Researcher: Which surface of the target does the binder cover? The target is an RNA-binding S4 domain-containing protein from a Bacillota bacterium, and the sequence here may be only one domain of it. The binder is an 82-residue minibinder.

Target sequence: MTERVTEVKITTDSIALDQFLKWARVVPSGGMAKQLIQAGQVLVNGRCETKRSRRLTVGDEVEVRGLGRFYLGK
Starting design: SRKEALKKIKKIRRKARKAGKKNPKTILKYMKEFLEEVKKHSENEDALNIYDFLYERAKKTKDARRVRRLVEVMFELFLQNQ

The predicted pose of the binder on its target:
Amino acid sequence: MTERVTEVKITTDSIALDQFLKWARVVPSGGMAKQLIQAGQVLVNGRCETKRSRRLTVGDEVEVRGLGRFYLGK
Amino acid sequence: SRKEALKKIKKIRRKARKAGKKNPKTILKYMKEFLEEVKKHSENEDALNIYDFLYERAKKTKDARRVRRLVEVMFELFLQNQ
């Protein structure tokens, strides 16, 4: 079975992790993004990331526990 | 008391963990119990909003594994804020 990953296209060279979760409509607000990130519920490239300002670029993968997996594309 | 509320929440988490292997409806019942208990003792509207968001997402999925992960996210957020 193929693992489900949602491609999310970004229009900038990079995007902050909390901005990405809002941009991808994973959460409705930056405040919710912050809470999930700081609680350790978000992985970037398979590693837990707690810094909401972590910069993401094309090719990065983001997983939010229970909410999905996302691949940054153009 | 806050101490008693925390004990109730931890008990709800244990029940949800035992139930979650087999029946997503039972997990949802315990998520609702968690929400009701936290609303009695919390004035933090941002935290209540994310718990409510997670519960609504859990109601929409048929995947028991996703429901189980969402309830654990909810409990971990709560415990971290204590």

Modeller: It covers a mostly greasy patch with a polar rim. On the target, Met32, Gln35, Leu36 and Ala39 line a helix, Val27 and Pro28 sit in a loop beside it, and Leu67 lies on a strand. Gln41, Arg65 and Gly66 form the rim. The binder answers with helices 3 and 4. On helix 3, Ile50 and Phe53 cover the greasy part; on helix 4, Leu70, Val73 and Leu77 continue it, while Glu76 pairs with the target's Arg65 and Gln41. The structures and the verdicts here are all computed; nobody has measured binding.

Researcher: The starting design is the first incumbent. Take a mutant with two helix 4 replacements: threonine in place of Val73 and leucine in place of Gln80. What happens?

Modeller: This pair is expected to reduce affinity, so the incumbent stays. Val73 touches the target's Gln41 and Arg65; Thr73 gains a hydrogen bond to Gln41 but loses Arg65. Leu80 still rests on the target's Ala39, as Gln80 does, and Leu77 lets go of Gln35. Perhaps one polar bond doesn't repay the lost packing, though the two replacements can't be separated.

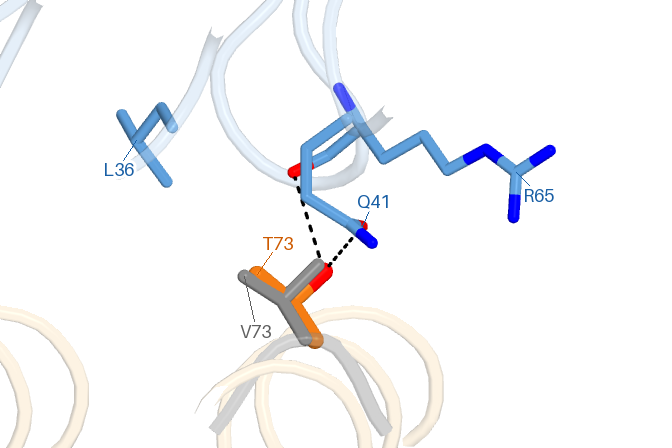
Threonine (orange) in place of Val73 (gray), with the target's Leu36, Gln41 and Arg65 in blue. Only one of the repeated predictions is pictured each time, with dashes for its possible hydrogen bonds; a bond that most other predictions lack is treated as absent in the text.

Researcher: Now a single replacement on helix 4: valine in place of Leu77, which lies against the target's Gln35 and Ala39.

Modeller: It is expected to enhance affinity, and the mutant becomes the incumbent. Val77 keeps both contacts. Around it, Asp46 now lies against the target's Gly31 and Gln35, and Asn49 reaches Met32. The price is Asp46's backbone hydrogen bond to Gln35 and Glu76's polar links to Gln41 and Arg65. The likely reason is size: a shorter side chain seems to suit this spot.

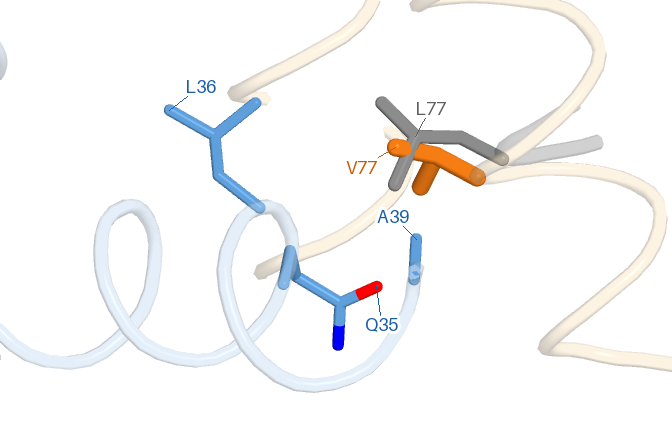
Valine in place of Leu77, near the target's Gln35, Leu36 and Ala39.

Researcher: Next, four replacements together: histidine in place of Asn44, in the loop before helix 3; tryptophan in place of Phe53; and, on helix 4, lysine in place of Arg69 and phenylalanine in place of Leu70.

Modeller: Together they are expected to reduce affinity, and the incumbent holds. Phe53 touches the target's Val27, Pro28, Met32 and Leu67, but Trp53 keeps only Pro28 and Met32. Phe70 holds Gly66 and loses Leu67. Lys69 does settle on Gly66, and Glu72 gains Arg65, yet Val77 loses both its contacts. The larger aromatic rings may fit this surface poorly, but no single replacement can be blamed.

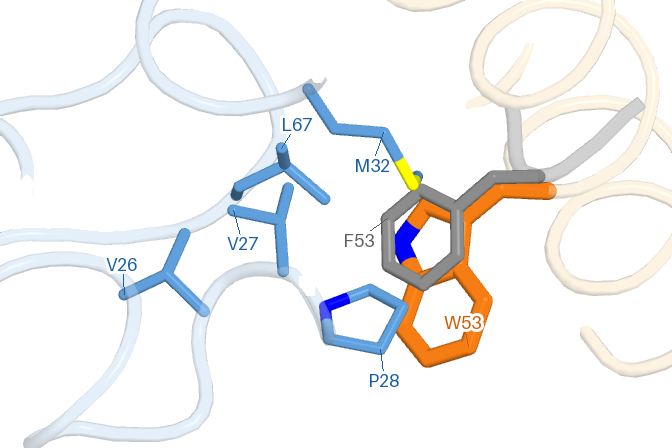
Tryptophan in place of Phe53, near the target's Val26, Val27, Pro28, Met32 and Leu67.

Researcher: Another four: tyrosine in place of Ala47, lysine in place of Leu54 and lysine in place of Arg57, all on helix 3, plus lysine in place of Glu76 on helix 4.

Modeller: This mutant is expected to reduce affinity severely, and the incumbent stays. The model finds no binding arrangement it trusts, so there are no new contacts to read. In the incumbent, Ala47 lies close to the target's Gln35, Leu54 and Arg57 are by Leu67, and Glu76 meets Gln41. A bulky ring in place of a tiny side chain, or a charge in place of a greasy one, could each do harm; which one matters is unresolved.

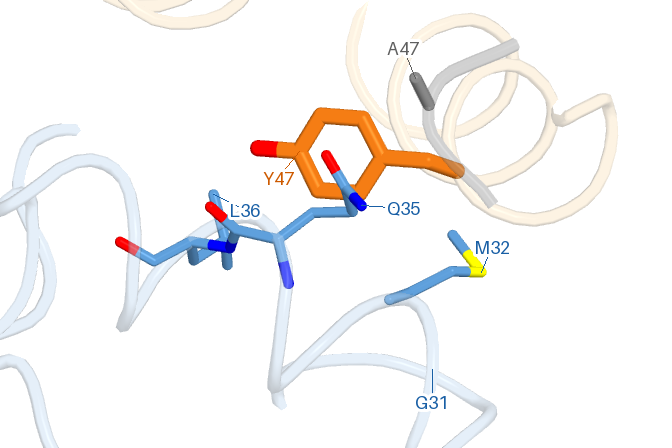
Tyrosine in place of Ala47, laid onto the earlier design's pose, near the target's Gly31, Met32, Gln35 and Leu36.

Researcher: And these four: glutamate in place of Asn44, glutamate in place of Asp46, arginine in place of Ile50, and valine in place of Leu70?

Modeller: Again the group is expected to reduce affinity by a wide margin, with no trustworthy arrangement, so the incumbent is unchanged. Ile50 sits on the target's Met32, Gln35 and Leu36, while Leu70 covers Gly66 and Leu67. A charged arginine among greasy neighbours is a plausible culprit, but it doesn't act alone here.

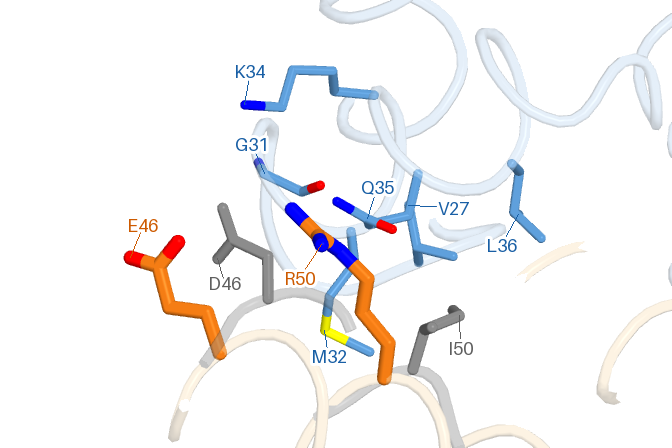
Arginine in place of Ile50 and glutamate in place of Asp46, laid onto the earlier design's pose, near the target's Val27, Gly31, Met32, Lys34, Gln35 and Leu36.

Researcher: Try lysine in place of Glu76 by itself, then. That flips a charge on helix 4.

Modeller: No real change in affinity is expected, and the incumbent remains. Lys76 lies against the target's Gln41 just as Glu76 does, although Val77 loses Ala39. Gln41 is uncharged, which may be why it accepts either sign. It also makes this replacement an unlikely sole cause of the earlier four-part failure that included it.

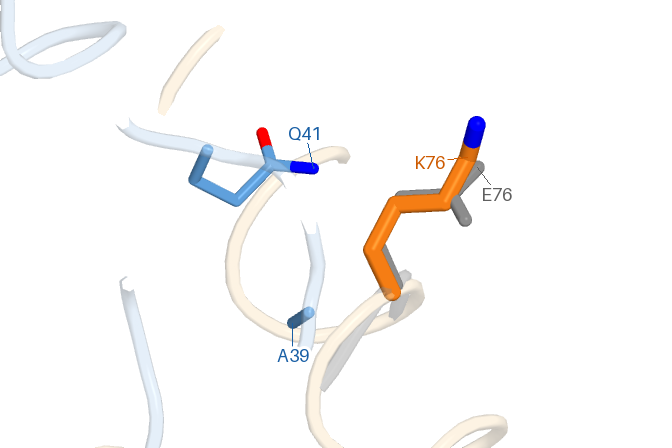
Lysine in place of Glu76, near the target's Ala39 and Gln41.

Researcher: Keep that lysine in place of Glu76 and add three more: leucine in place of Ile50, alanine in place of Arg68, and threonine in place of Arg69.

Modeller: The combination is expected to enhance affinity, and all four replacements carry forward in the new incumbent. Leu50 keeps Ile50's contacts with the target's Met32, Gln35 and Leu36. Thr69 lies against Arg65 and Gly66, where Arg69 only grazes Gly66, and Ala47 gains Gln35. Position 68 has no lasting contact either way. Removing positive charge near the target's Arg65 may help, but the gain belongs to the group.

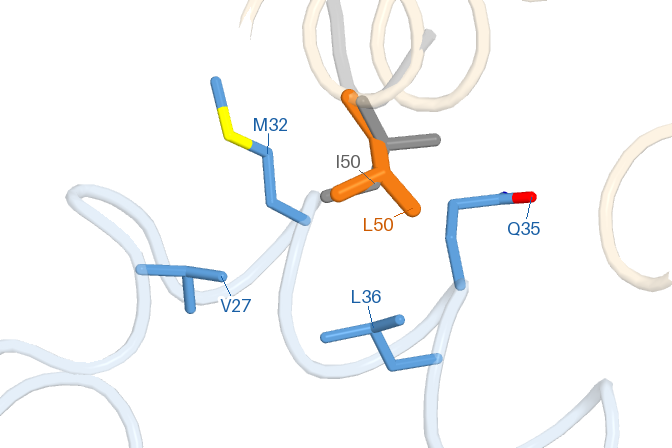
Leucine in place of Ile50, near the target's Val27, Met32, Gln35 and Leu36.

Researcher: What about leucine in place of Lys10, on helix 1?

Modeller: Affinity is expected to stay about level, and the incumbent is kept. Neither side chain has a lasting contact with the target, which fits the flat result. Asp46 loses its touch on Gln35, with no visible link to the replacement.

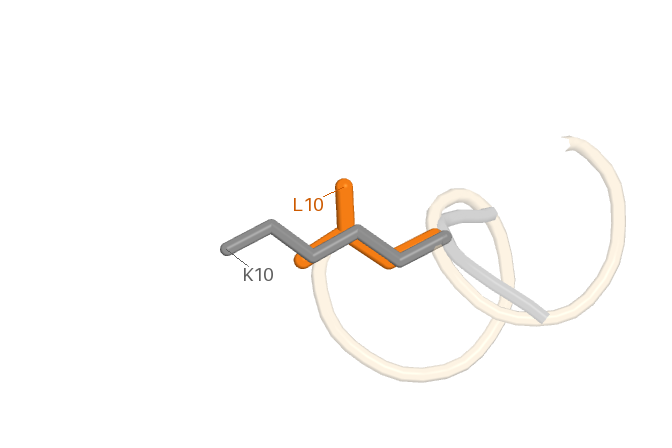
Leucine in place of Lys10, with no target residue close enough to be drawn.

Researcher: Two acidic replacements: glutamate in place of Asn49 on helix 3 and aspartate in place of Glu72 on helix 4.

Modeller: The pair is expected to leave affinity much as it is, so the incumbent stands. Asp72 forms a salt bridge with the target's Arg65, which Glu72 doesn't. Against that, Glu49 has a weaker hold on Met32 than Asn49, and Val77 loses Gln35. Gains and losses may simply cancel.

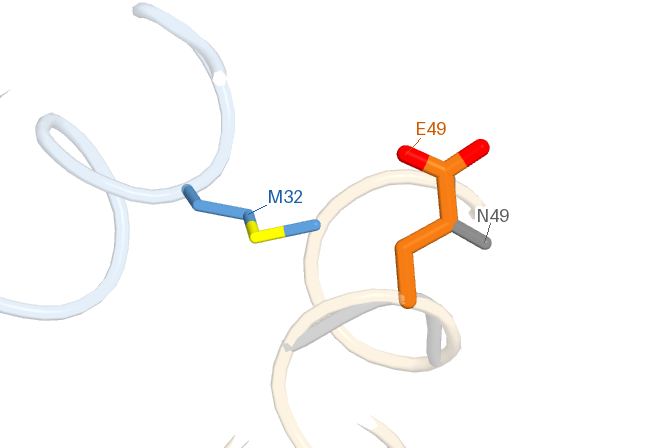
Glutamate in place of Asn49, near the target's Met32.

Researcher: Now aspartate in place of Asn23, in a loop.

Modeller: It is expected to make little difference to affinity, and the incumbent continues. Residue 23 doesn't meet the target in either form, so a new charge there has nothing to act on directly. Val77 loses Gln35, which the replacement doesn't explain.

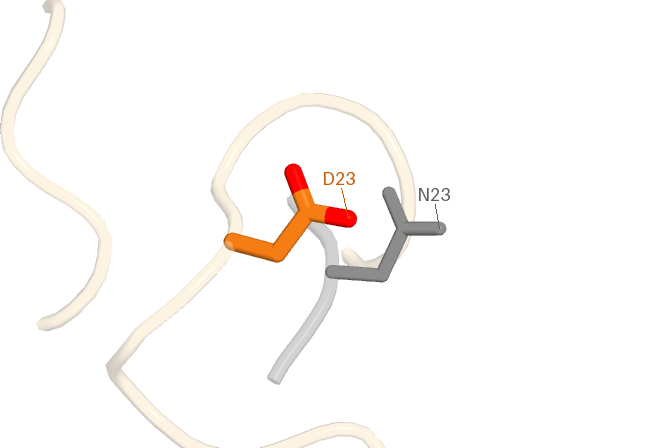
Aspartate in place of Asn23, with no target residue close enough to be drawn.

Researcher: Histidine in place of Arg66, at the rim end of helix 4?

Modeller: Predicted affinity barely moves, and the incumbent is retained. Arg66 only brushes the target's Gly66, whereas His66 lies against it and hydrogen-bonds to its backbone. In exchange, Thr69 loses Gly66 and Leu70 loses Leu67. The new polar contact probably just offsets those losses.

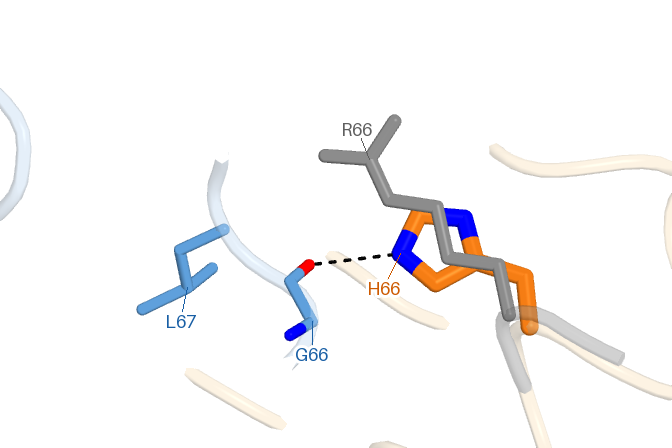
Histidine in place of Arg66, near the target's Gly66 and Leu67.

Researcher: Glutamate in place of Asn49 again, this time with arginine in place of Lys11 on helix 1.

Modeller: Affinity is expected to hold steady, and the incumbent remains. Glu49 makes only faint contact with the target's Ser29 and Met32, where Asn49 rests on Met32. Position 11 touches nothing, and lysine to arginine keeps the charge. Residue 49 seems to sit at a tolerant edge.

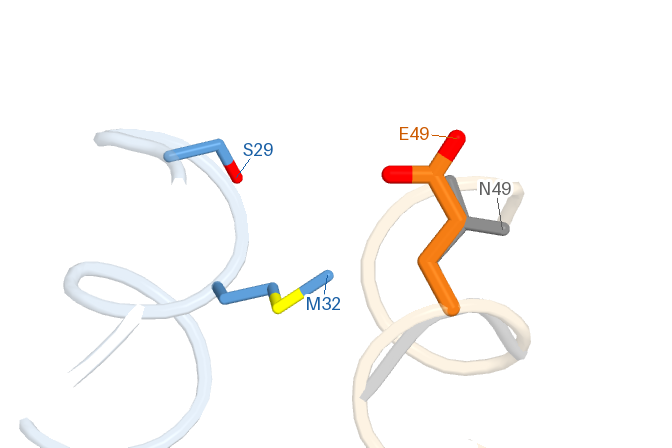
Glutamate in place of Asn49, near the target's Ser29 and Met32.

Researcher: Combine histidine in place of Arg66 with aspartate in place of Glu72. Do they add up?

Modeller: Not according to the prediction: no clear shift in affinity is expected, and the incumbent stays. Both new contacts appear, His66 with the target's Gly66 backbone and Asp72 in a salt bridge with Arg65. But Thr69 loses Gly66, Leu70 loses Leu67 and Val77 loses Gln35. Polar gains at the rim again seem to be paid for in packing.

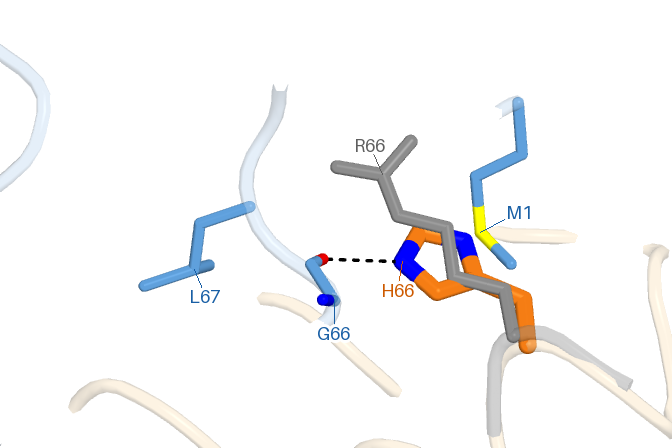
Histidine in place of Arg66, near the target's Met1, Gly66 and Leu67.

Researcher: Back to position 73, with leucine in place of Val73 alone.

Modeller: This replacement is expected to reduce affinity, so the incumbent keeps Val73. Leu73 reaches the target's Leu36 and Leu67 and keeps Gln41, but drops Arg65. Asp46 gains a salt bridge with Lys34, while Val77 loses Gln35 and Gln80 loses Gln38. Leucine's extra bulk may disturb the neighbouring fit. Thr73, too, loses Arg65.

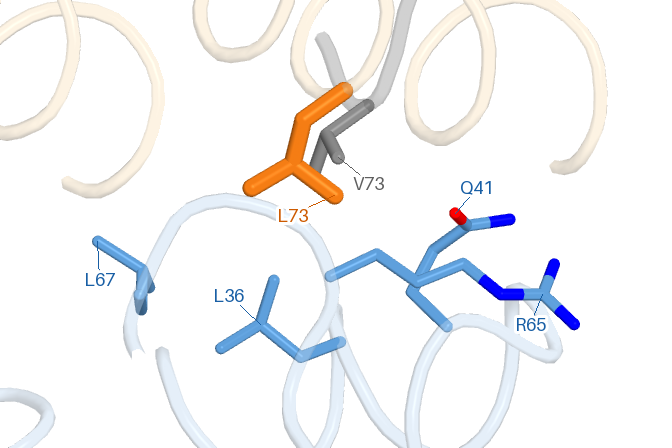
Leucine in place of Val73, near the target's Leu36, Gln41, Arg65 and Leu67.

Researcher: Two replacements away from the interface: alanine in place of Lys25 on helix 2 and leucine in place of Val71 on helix 4.

Modeller: Together they are expected to enhance affinity, and both enter the new incumbent. Neither position touches the target before or after. The one recorded gain is a hydrogen bond from Asn44 to the target's Gln35, and that hardly explains the result. The cause stays open, as does each replacement's share.

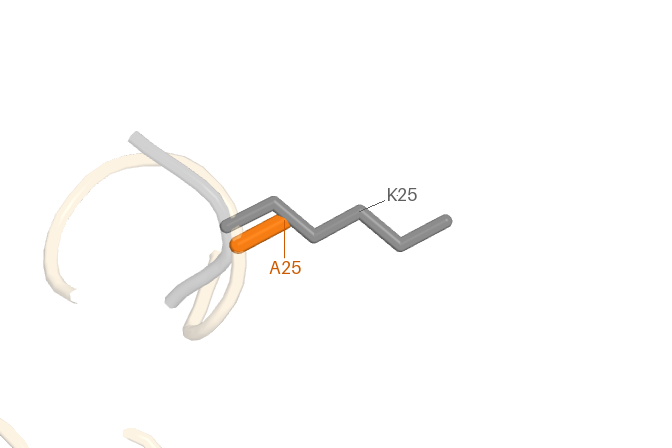
Alanine in place of Lys25, with no target residue close enough to be drawn.

Researcher: Four at once: tyrosine in place of Asn44, aspartate in place of Leu54, glutamine in place of Lys76, and aspartate in place of Val77.

Modeller: The set is expected to reduce affinity drastically, with no reliable arrangement, and the incumbent stays. It gives up Asn44's hydrogen bond to the target's Gln35, Leu54's packing on Leu67 and Val77's on Gln35 and Ala39. Two acids replacing greasy side chains are the likeliest trouble, though that isn't isolated.

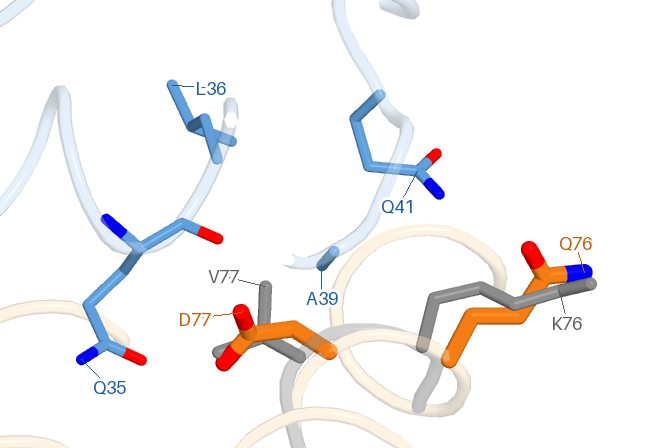
Aspartate in place of Val77 and glutamine in place of Lys76, laid onto the earlier design's pose, near the target's Gln35, Leu36, Ala39 and Gln41.

Researcher: Finally, glutamate in place of Asp46, at the start of helix 3.

Modeller: Affinity is expected to be essentially unchanged, and the incumbent keeps Asp46. Glu46 holds the target's Gly31 and Gln35, adding a salt bridge with Lys34 and a hydrogen bond to Gln35. Asn44 loses its own bond to Gln35, so one polar contact may be standing in for another.

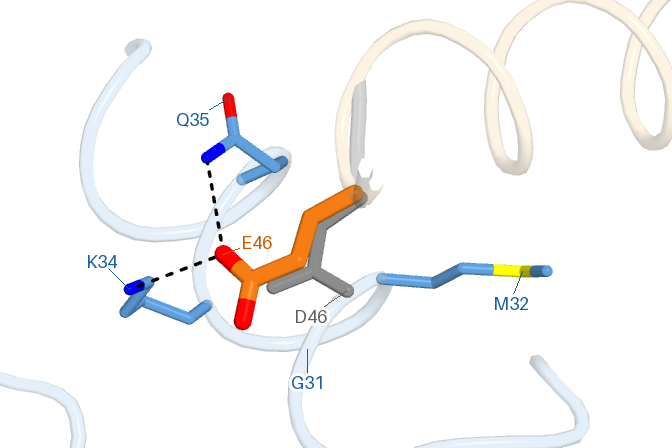
Glutamate in place of Asp46, near the target's Gly31, Met32, Lys34 and Gln35.

Researcher: So which design finishes best?

Modeller: The one carrying alanine at 25, leucine at 50 and 71, alanine at 68, threonine at 69, lysine at 76 and valine at 77. Its predicted affinity is far better than the starting design's.

Final design: SRKEALKKIKKIRRKARKAGKKNPATILKYMKEFLEEVKKHSENEDALNLYDFLYERAKKTKDARRVATLLEVMFKVFLQNQ

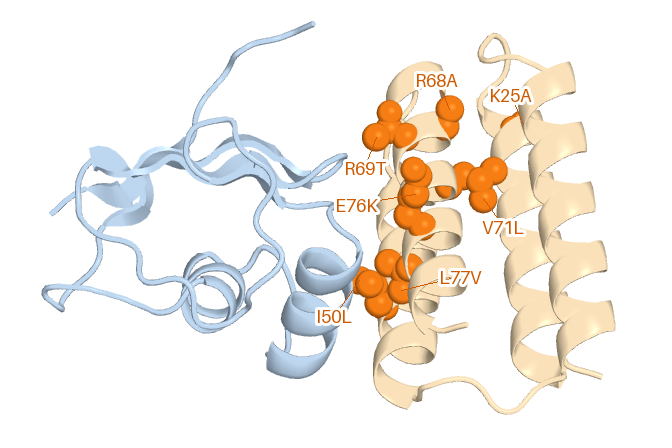
The whole final complex, with the target in pale blue, the binder in pale orange, and side chains that differ from the start as orange spheres.

Researcher: What does this target want from a binder?

Modeller: The predictions favor a greasy core on helices 3 and 4. Leu50 and Phe53 cover the target's Met32 and its neighbours, Leu54 and Leu70 meet Leu67, and Val77 sits on Gln35 and Ala39. Size matters: valine beats leucine at both 73 and 77 when tested alone. At 50, isoleucine and leucine both serve.

Around that core, modest polar groups suit the rim. Asn44 and Asp46 attend to the target's Gln35, and Thr69 lies by Arg65 and Gly66. Position 76 takes glutamate or lysine, 46 takes aspartate or glutamate, and 66 takes arginine or histidine, all with little predicted effect. An added salt bridge or hydrogen bond doesn't guarantee a gain, especially when packing slips elsewhere.

What to avoid is less certain, because the worst mutants each combine four replacements. Charges at 50, 54 and 77 and a tyrosine at 47 are the main suspects, and larger aromatics at 53 and 70 look unpromising. Positions far from the target can matter too, as 25 and 71 suggest, for reasons the contacts don't show.